Side-chain changes in a minibinder directed at an IPT/TIG domain-containing protein

The target was an IPT/TIG domain-containing protein from Acidobacteriota, possibly a single domain of it, with the sequence: MRIITVLLAVLMGSGCGAGNGKRPLGAMFSSAVVVPAITALSPTSVPVNSVPFMMTVNGTNFGTDAIVFWNGIPQKTTVITPQQLVVAITDADLTDSGLVHIFVRTGGQNSNTADFVVTAQ

The starting design was a minibinder of 91 residues: DTALGQAQKFRDYLVNSPYDPDKAFVLFKYAHKGRLKEVGDAETEEKDEMNFILRQIFLVLTTVPDEEIQRELLIELVEDLIEVVERYLNN

Co-folded model of the target and the binder:
Amino acid sequence: MRIITVLLAVLMGSGCGAGNGKRPLGAMFSSAVVVPAITALSPTSVPVNSVPFMMTVNGTNFGTDAIVFWNGIPQKTTVITPQQLVVAITDADLTDSGLVHIFVRTGGQNSNTADFVVTAQ
Amino acid sequence: DTALGQAQKFRDYLVNSPYDPDKAFVLFKYAHKGRLKEVGDAETEEKDEMNFILRQIFLVLTTVPDEEIQRELLIELVEDLIEVVERYLNN
């Protein structure tokens, strides 16, 4: 039911996001927004209909909340370090050949887009 | 294949099979892909509702540690997704 959907969001959103009362509180706002970046993918391509695999994403500024997006679909992502993620790529991701756009979201910020290719057999 | 077919397959798995969170995540990806292919960038309330539900499914799969609670929440969310997809298709 929709009530369950709303309650889950409330329980997980802790959110006191309000109150952006503008103050020059350097200490609180000195935690600057940090933008993630992707520097490399490994591998960079696989044939269409390949078996599931783990993709490594190397980069910078990956927070503990980092999520990799594969053509806009969020992926199960493991943060190894702030510079390395491991992503479970599964059957659903590999059914169509073509260019795949990869980005990382962490701390409310999106990285640059990296390209992955699912090749025709 | 279709948004409705993939969501129904997901619900049927959750209801009728021993629960495996890894398989549930794969079925979530198929449902998300079906939504993207069929609805795309349509400017409708149903699209926004589908996106919201899919985000909640992702949060359940990635943040709820108890597998039985996870399964129960997913059943409710996927049933809501089916209802919204059916409404979209009947407009």
């Amino acid at each position: 039911m929709r009530i369950i959907t709303v309650l889950l969001a409330v329980l997980m959103g802790s959110g006191c996001g309000a109150g952006n009362g503008k103050r020059p509180l350097g200490a609180m706002f000195s935690s600057a927004v940090v933008v993630p970046a992707i520097t490399a993918l490994s591998p960079t391509s696989v044939p269409v209909n390949s078996v599931p695999f783990m993709m490594t994403v190397n980069g910078t500024n990956f927070g503990t909340d980092a999520i990799v997006f594969w053509n806009g679909i969020p992926q199960k992502t493991t943060v190894i370090t702030p510079q390395q993620l491991v992503v479970a790529i599964t059957d659903a991701d590999l059914t169509d050949s073509g260019l795949v756009h990869i980005f990382v979201r962490t701390g409310g910020q999106n990285s640059n887009t990296a390209d992955f290719v699912v090749t025709a057999q | 294949d279709t948004a409705l077919g993939q969501a129904q397959k997901f619900r049927d798995y959750l209801v009728n099979s021993p629960y495996d969170p890894d398989k549930a995540f794969v079925l979530f990806k198929y449902a998300h892909k079906g939504r993207l292919k069929e609805v795309g960038d349509a400017e409708t309330e149903e699209k926004d509702e589908m996106n919201f539900i899919l985000r909640q499914i992702f949060l359940v799969l990635t943040t709820v540690p108890d597998e039985e609670i996870q399964r129960e929440l997913l059943i409710e969310l996927v049933e809501d997704l089916i209802e919204v997809v059916e409404r979209y298709l009947n407009n």

The modelled site centred on the target loop containing I73, P74, Q75 and K76 and the stretch from A88 to D96, which includes the acidic D91, D93 and D96. The binder faced it mainly with helix 2, with further contacts from helices 3 and 4. All structures were computed, and every effect reported rests on a model's assessment of the interface rather than on measurement. Each variant was made from the best design so far, termed the parent, and compared with it. Changes always refer to binder residues.

The F58Y change seemed to do little to predicted binding. In helix 3, tyrosine lay against target I67 and P74 as phenylalanine had, suggesting that the shared ring was what mattered. Binder K29 gained contact with target I73 and lost a hydrogen bond to the A88 backbone. The parent was retained.

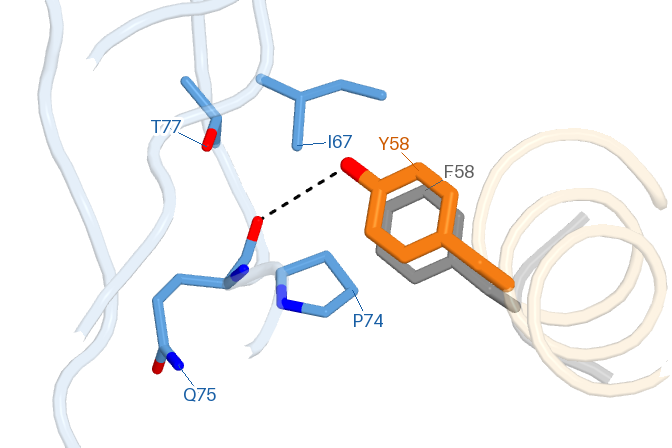
F58Y beside target I67, P74, Q75 and T77, with the old side chain gray, the new one orange and target residues blue. In every panel, a dashed line is a polar contact in that particular model; only those that persist from model to model count as bonds in the text.

The H32Y variant was predicted to bind more weakly than the parent and was set aside. The histidine in helix 2 rested on target I73, and the larger tyrosine reached P74 as well. Binder K29 lost its bond to the A88 backbone, but that had also happened without penalty in F58Y, so the contacts did not explain the decline.

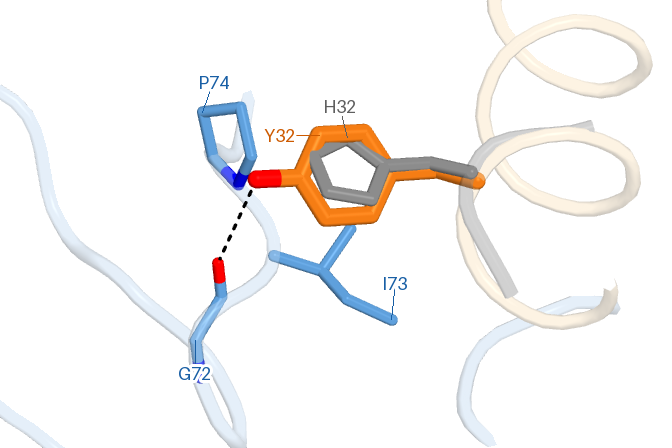
H32Y with target G72, I73 and P74.

N51Q appeared to leave predicted affinity intact and was not kept. Neither amide side chain at this helix 3 position made lasting contact with the target, so the extra methylene probably had little to act on.

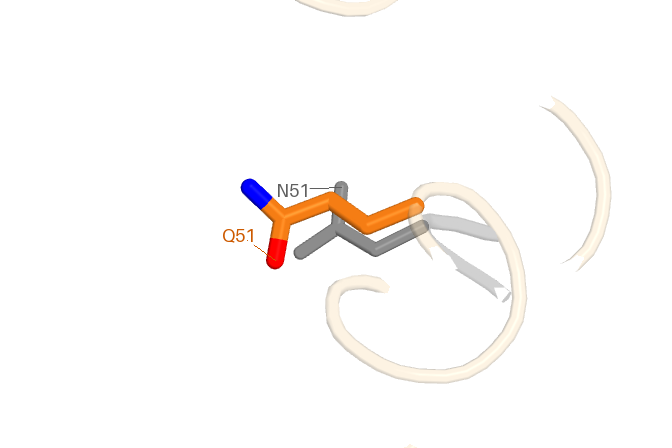
N51Q, with no target residue near enough to show.

For Y30L, modelled binding held, and the parent was unchanged. Leucine covered target A92 from helix 2 as tyrosine had, implying that an aliphatic group could serve here. Binder K29 gained packing against target I73 and T90 while giving up its bond to the A88 backbone.

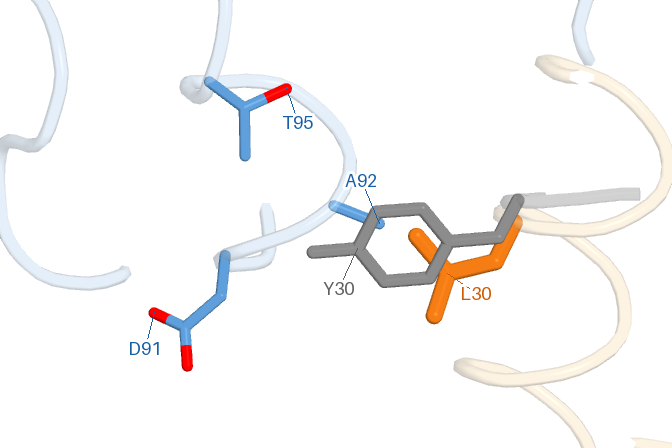
Y30L with target D91, A92 and T95.

The K29E change seemed to hurt predicted binding severely and was rejected. From the middle of helix 2, lysine had formed hydrogen bonds to target Q75, T90 and the A88 backbone, and a salt bridge to D93. Glutamate cannot donate those bonds and would probably repel D93. The model could not place this variant reliably, so its contacts were unknown.

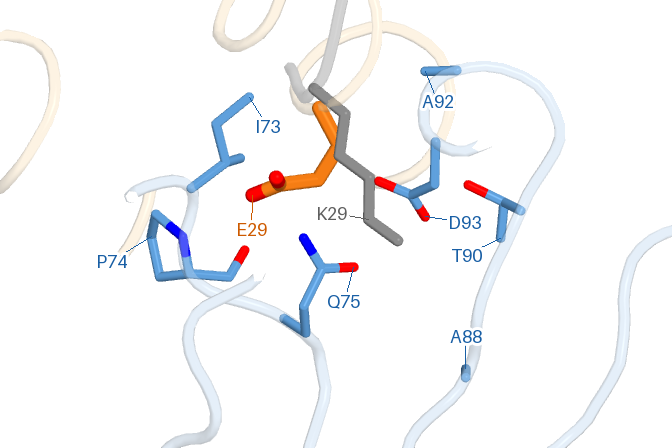
K29E, laid onto the parent's pose, with target I73, P74, Q75, A88, T90, A92 and D93.

The E38M variant was predicted to bind far more strongly and became the parent. Neither residue at this helix 2 position held a steady contact with the target, leaving the gain without a direct explanation. Removing a negative charge from a helix that faced an acidic patch may have helped, as may an effect on the binder's own fold.

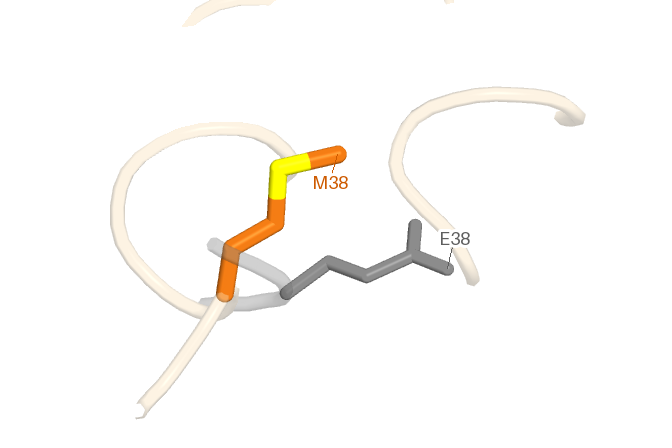
E38M, with no target residue near enough to show.

F58Y, tested on the new parent, again appeared to leave predicted affinity intact. The ring stayed on target I67 and P74, the hydroxyl now bonded to the Q75 backbone, and binder H32 gained contact with P74. A new hydrogen bond need not pay, since its partners must give up water to form it. The change was not kept.

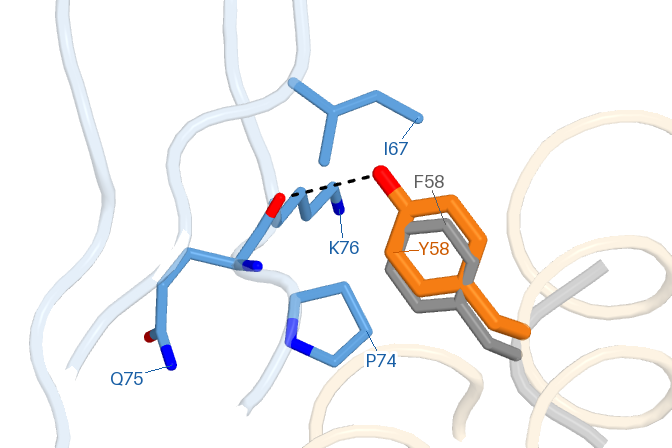
F58Y in the E38M background, with target I67, P74, Q75 and K76.

With D80E, modelled binding was about the same, and the parent stood. Aspartate in helix 4 had lain against target R2, whereas the longer glutamate only grazed M1. This contact with the target's N-terminus probably contributed little.

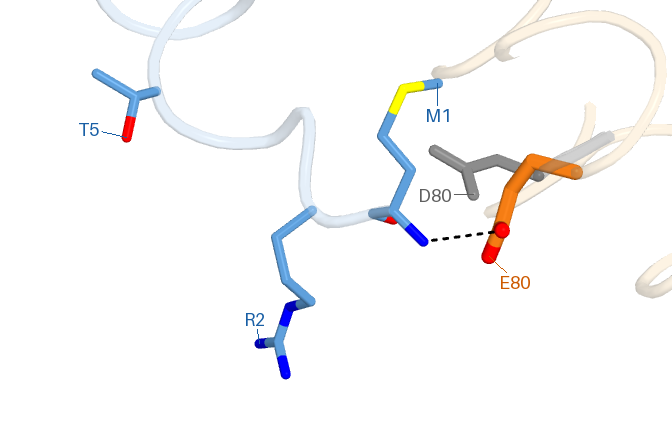
D80E with target M1, R2 and T5.

The F25A change seemed to do great harm to predicted binding and was discarded. The helix 2 phenylalanine had lain across target Q75 and K76, whose side chains offer methylene groups to a ring. Alanine kept neither contact, and the salt bridge from binder D22 to target K76 also disappeared, suggesting that the ring had helped hold K76 in place.

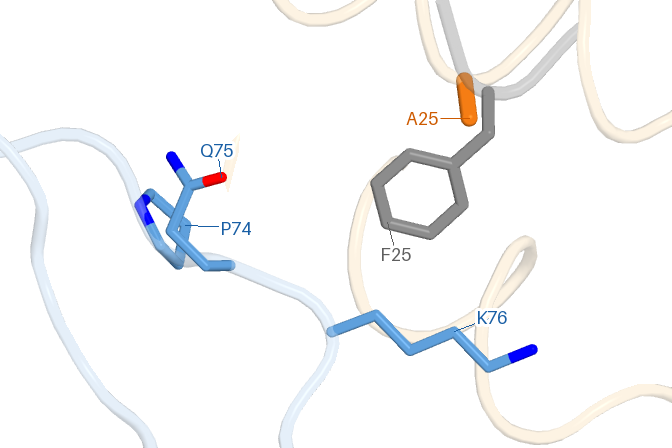
F25A with target P74, Q75 and K76.

The Y30E variant was predicted to bind far more weakly than the parent and was dropped. Tyrosine, which in this parent covered target A92 and T95, gave way to a glutamate with no stable contact. Binder K29 and K33 lost their bonds to the A88 and A92 backbones, respectively, and new packing along target G72 to P74 did not compensate. Since leucine had been tolerated earlier, the position probably needed a nonpolar surface rather than a carboxylate near the acidic patch.

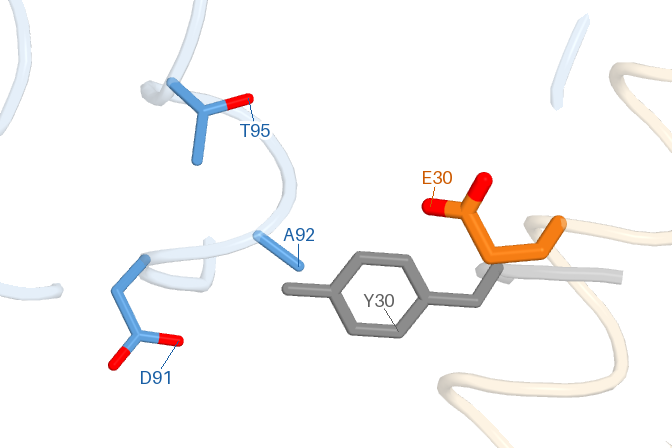
Y30E with target D91, A92 and T95.

V26K appeared to diminish predicted affinity greatly and was not adopted. Valine in helix 2 had sat against target T90. Lysine instead reached D91 and formed a salt bridge with it, while binder K33 lost its bond to the A92 backbone. The favorable charge pair apparently could not make up for these losses.

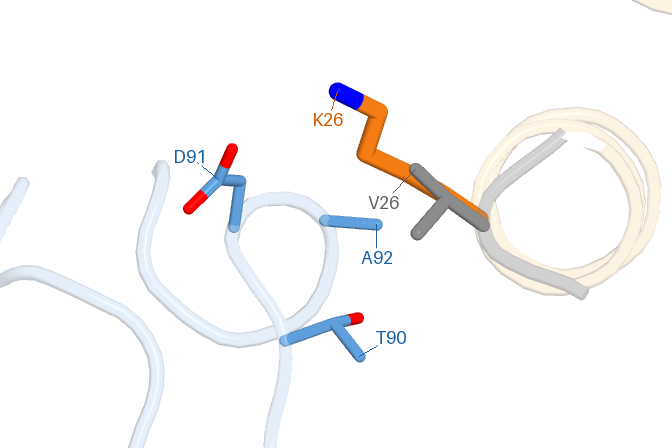
V26K with target T90, D91 and A92.

For V26L, modelled binding also fell steeply, and valine was retained. Leucine preserved the hydrophobic character but met target A92 in place of T90. Together with the lysine result, this suggested that longer side chains fitted poorly against T90.

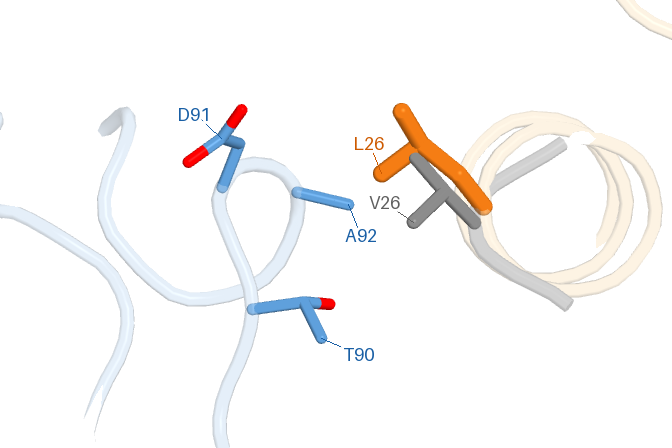
V26L with target T90, D91 and A92.

The F28L change seemed to hurt predicted binding badly and was rejected. This helix 2 phenylalanine had rested on target P74, and leucine made no lasting contact, although binder H32 now touched the proline. Aromatic faces pack well against proline rings, an interaction that the smaller, branched leucine presumably could not reproduce.

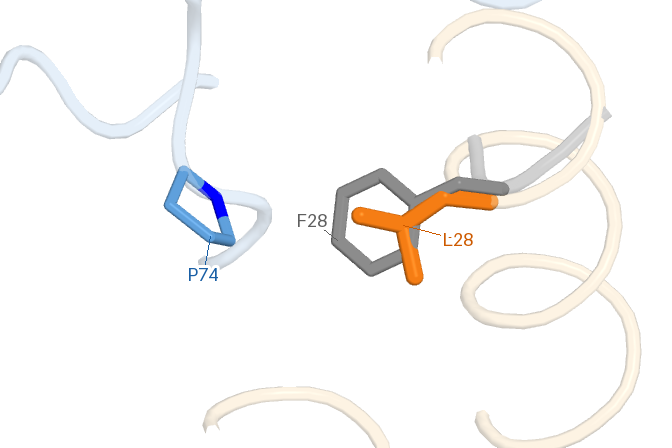
F28L with target P74.

The V26D variant was predicted to bind more strongly and became the parent, with E38M carried forward. Where valine had simply packed against target T90, aspartate formed hydrogen bonds to T90 and the A92 backbone, despite lying close to the like-charged D91. Across the residues tried here, a short side chain that stayed on T90 seemed to matter more than charge complementarity.

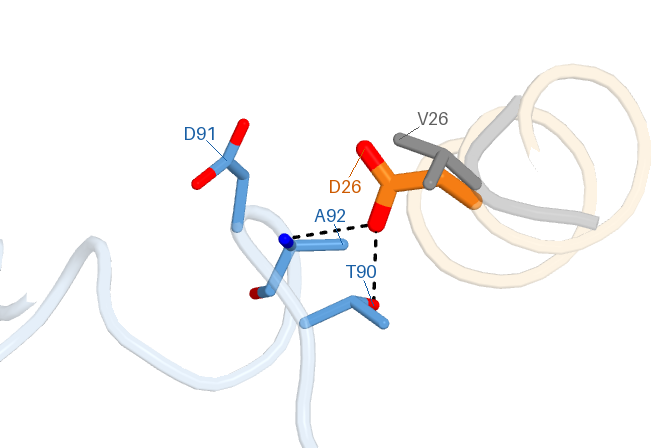
V26D with target T90, D91 and A92.

L73W appeared to leave predicted affinity intact and was not kept. Binder L73, in helix 4, lay against target I4 in this parent, and tryptophan did the same. The larger ring found no further partner, which may be why it brought no benefit.

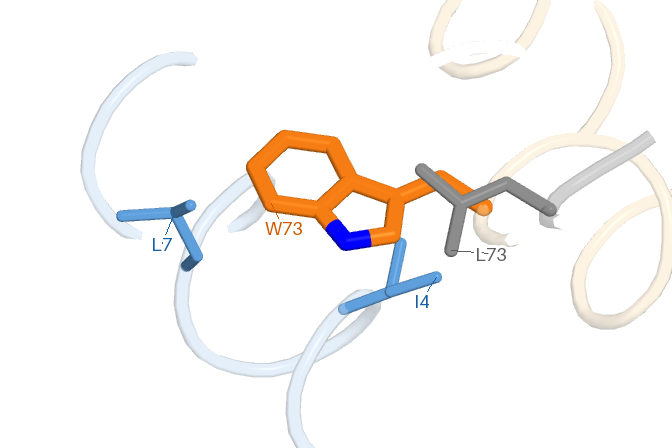
L73W with target I4 and L7.

With L36F, modelled binding held, and the parent stayed. Leucine in helix 2 touched target I73, and phenylalanine extended the contact to G72. Either hydrophobic side chain seemed adequate for this edge of the loop.

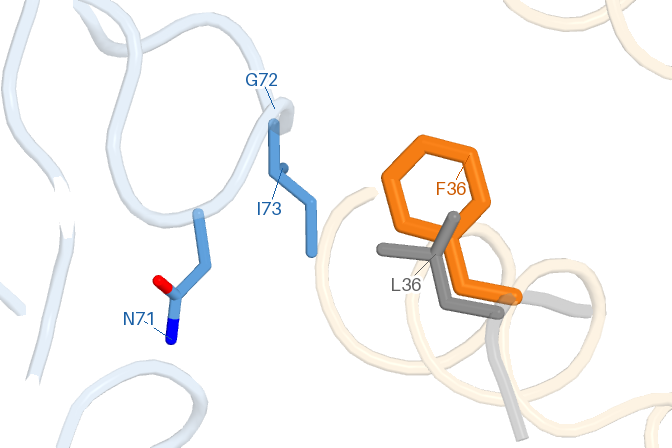
L36F with target N71, G72 and I73.

The F52L change seemed to make little difference to predicted binding and was not adopted. Neither residue at this helix 3 position engaged the target persistently, and the exchange preserved its nonpolar character.

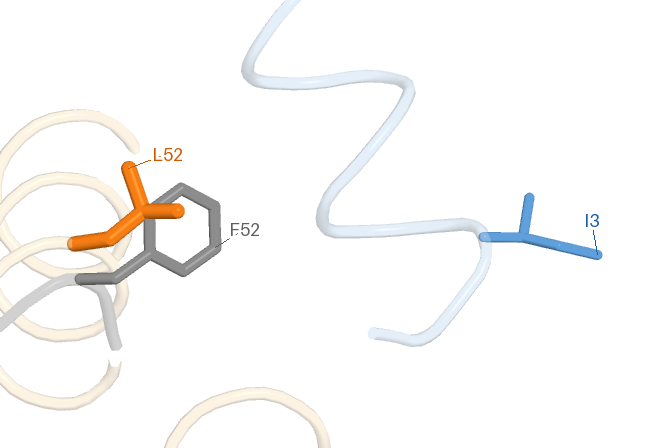
F52L with target I3.

The F58V variant was predicted to bind far more weakly than the parent and was discarded. Phenylalanine had spanned target I67 and P74, but valine reached only P74, and binder Y30 lost contact with target T95. Given that tyrosine had been tolerated, the position probably required the reach of an aromatic ring.

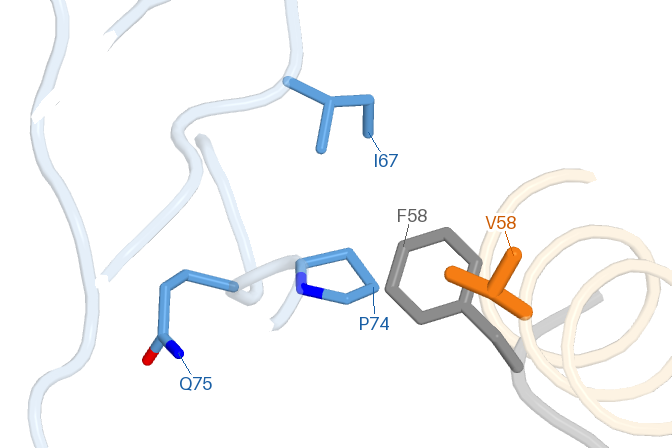
F58V with target I67, P74 and Q75.

The best design overall was V26D + E38M, which had a confidently modelled interface and was predicted to bind far more strongly than the starting design: DTALGQAQKFRDYLVNSPYDPDKAFDLFKYAHKGRLKMVGDAETEEKDEMNFILRQIFLVLTTVPDEEIQRELLIELVEDLIEVVERYLNN

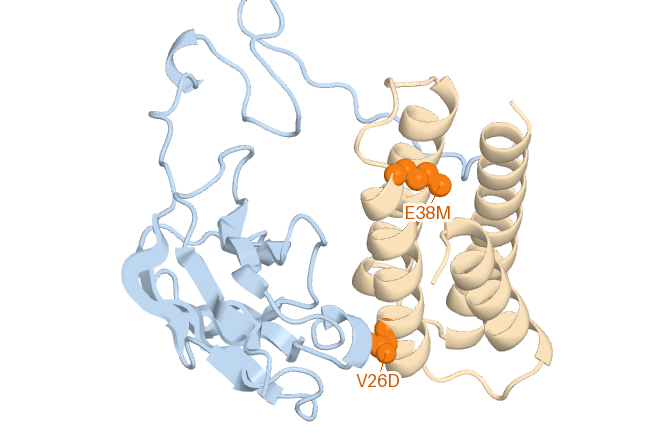
The final complex, with the target pale blue, the binder pale orange and the side chains that differed from the start as orange spheres.

Taken together, the predictions favored a binder that presented aromatic rings to one part of the site and polar groups to the other. The rings were F25 over target Q75 and K76, F28 on P74, and phenylalanine or tyrosine at position 58 across I67 and P74. The polar side centred on binder K29, which engaged target Q75, T90 and D93. Binder K33 and D22 added salt bridges to target D96 and K76, respectively, though neither was varied. Position 26 did best with a short hydrogen-bond acceptor facing T90, and position 30 with a sizeable, largely nonpolar side chain over A92. Methionine was strongly preferred to glutamate at position 38, for reasons the contacts did not reveal.

The predictions argued against smaller side chains at binder positions 25, 28 and 58, glutamate at 29 or 30, longer side chains at 26, and tyrosine at 32. The changes tried at 36, 51, 52, 73 and 80 made little difference, and an added contact or salt bridge did not by itself signal better predicted binding.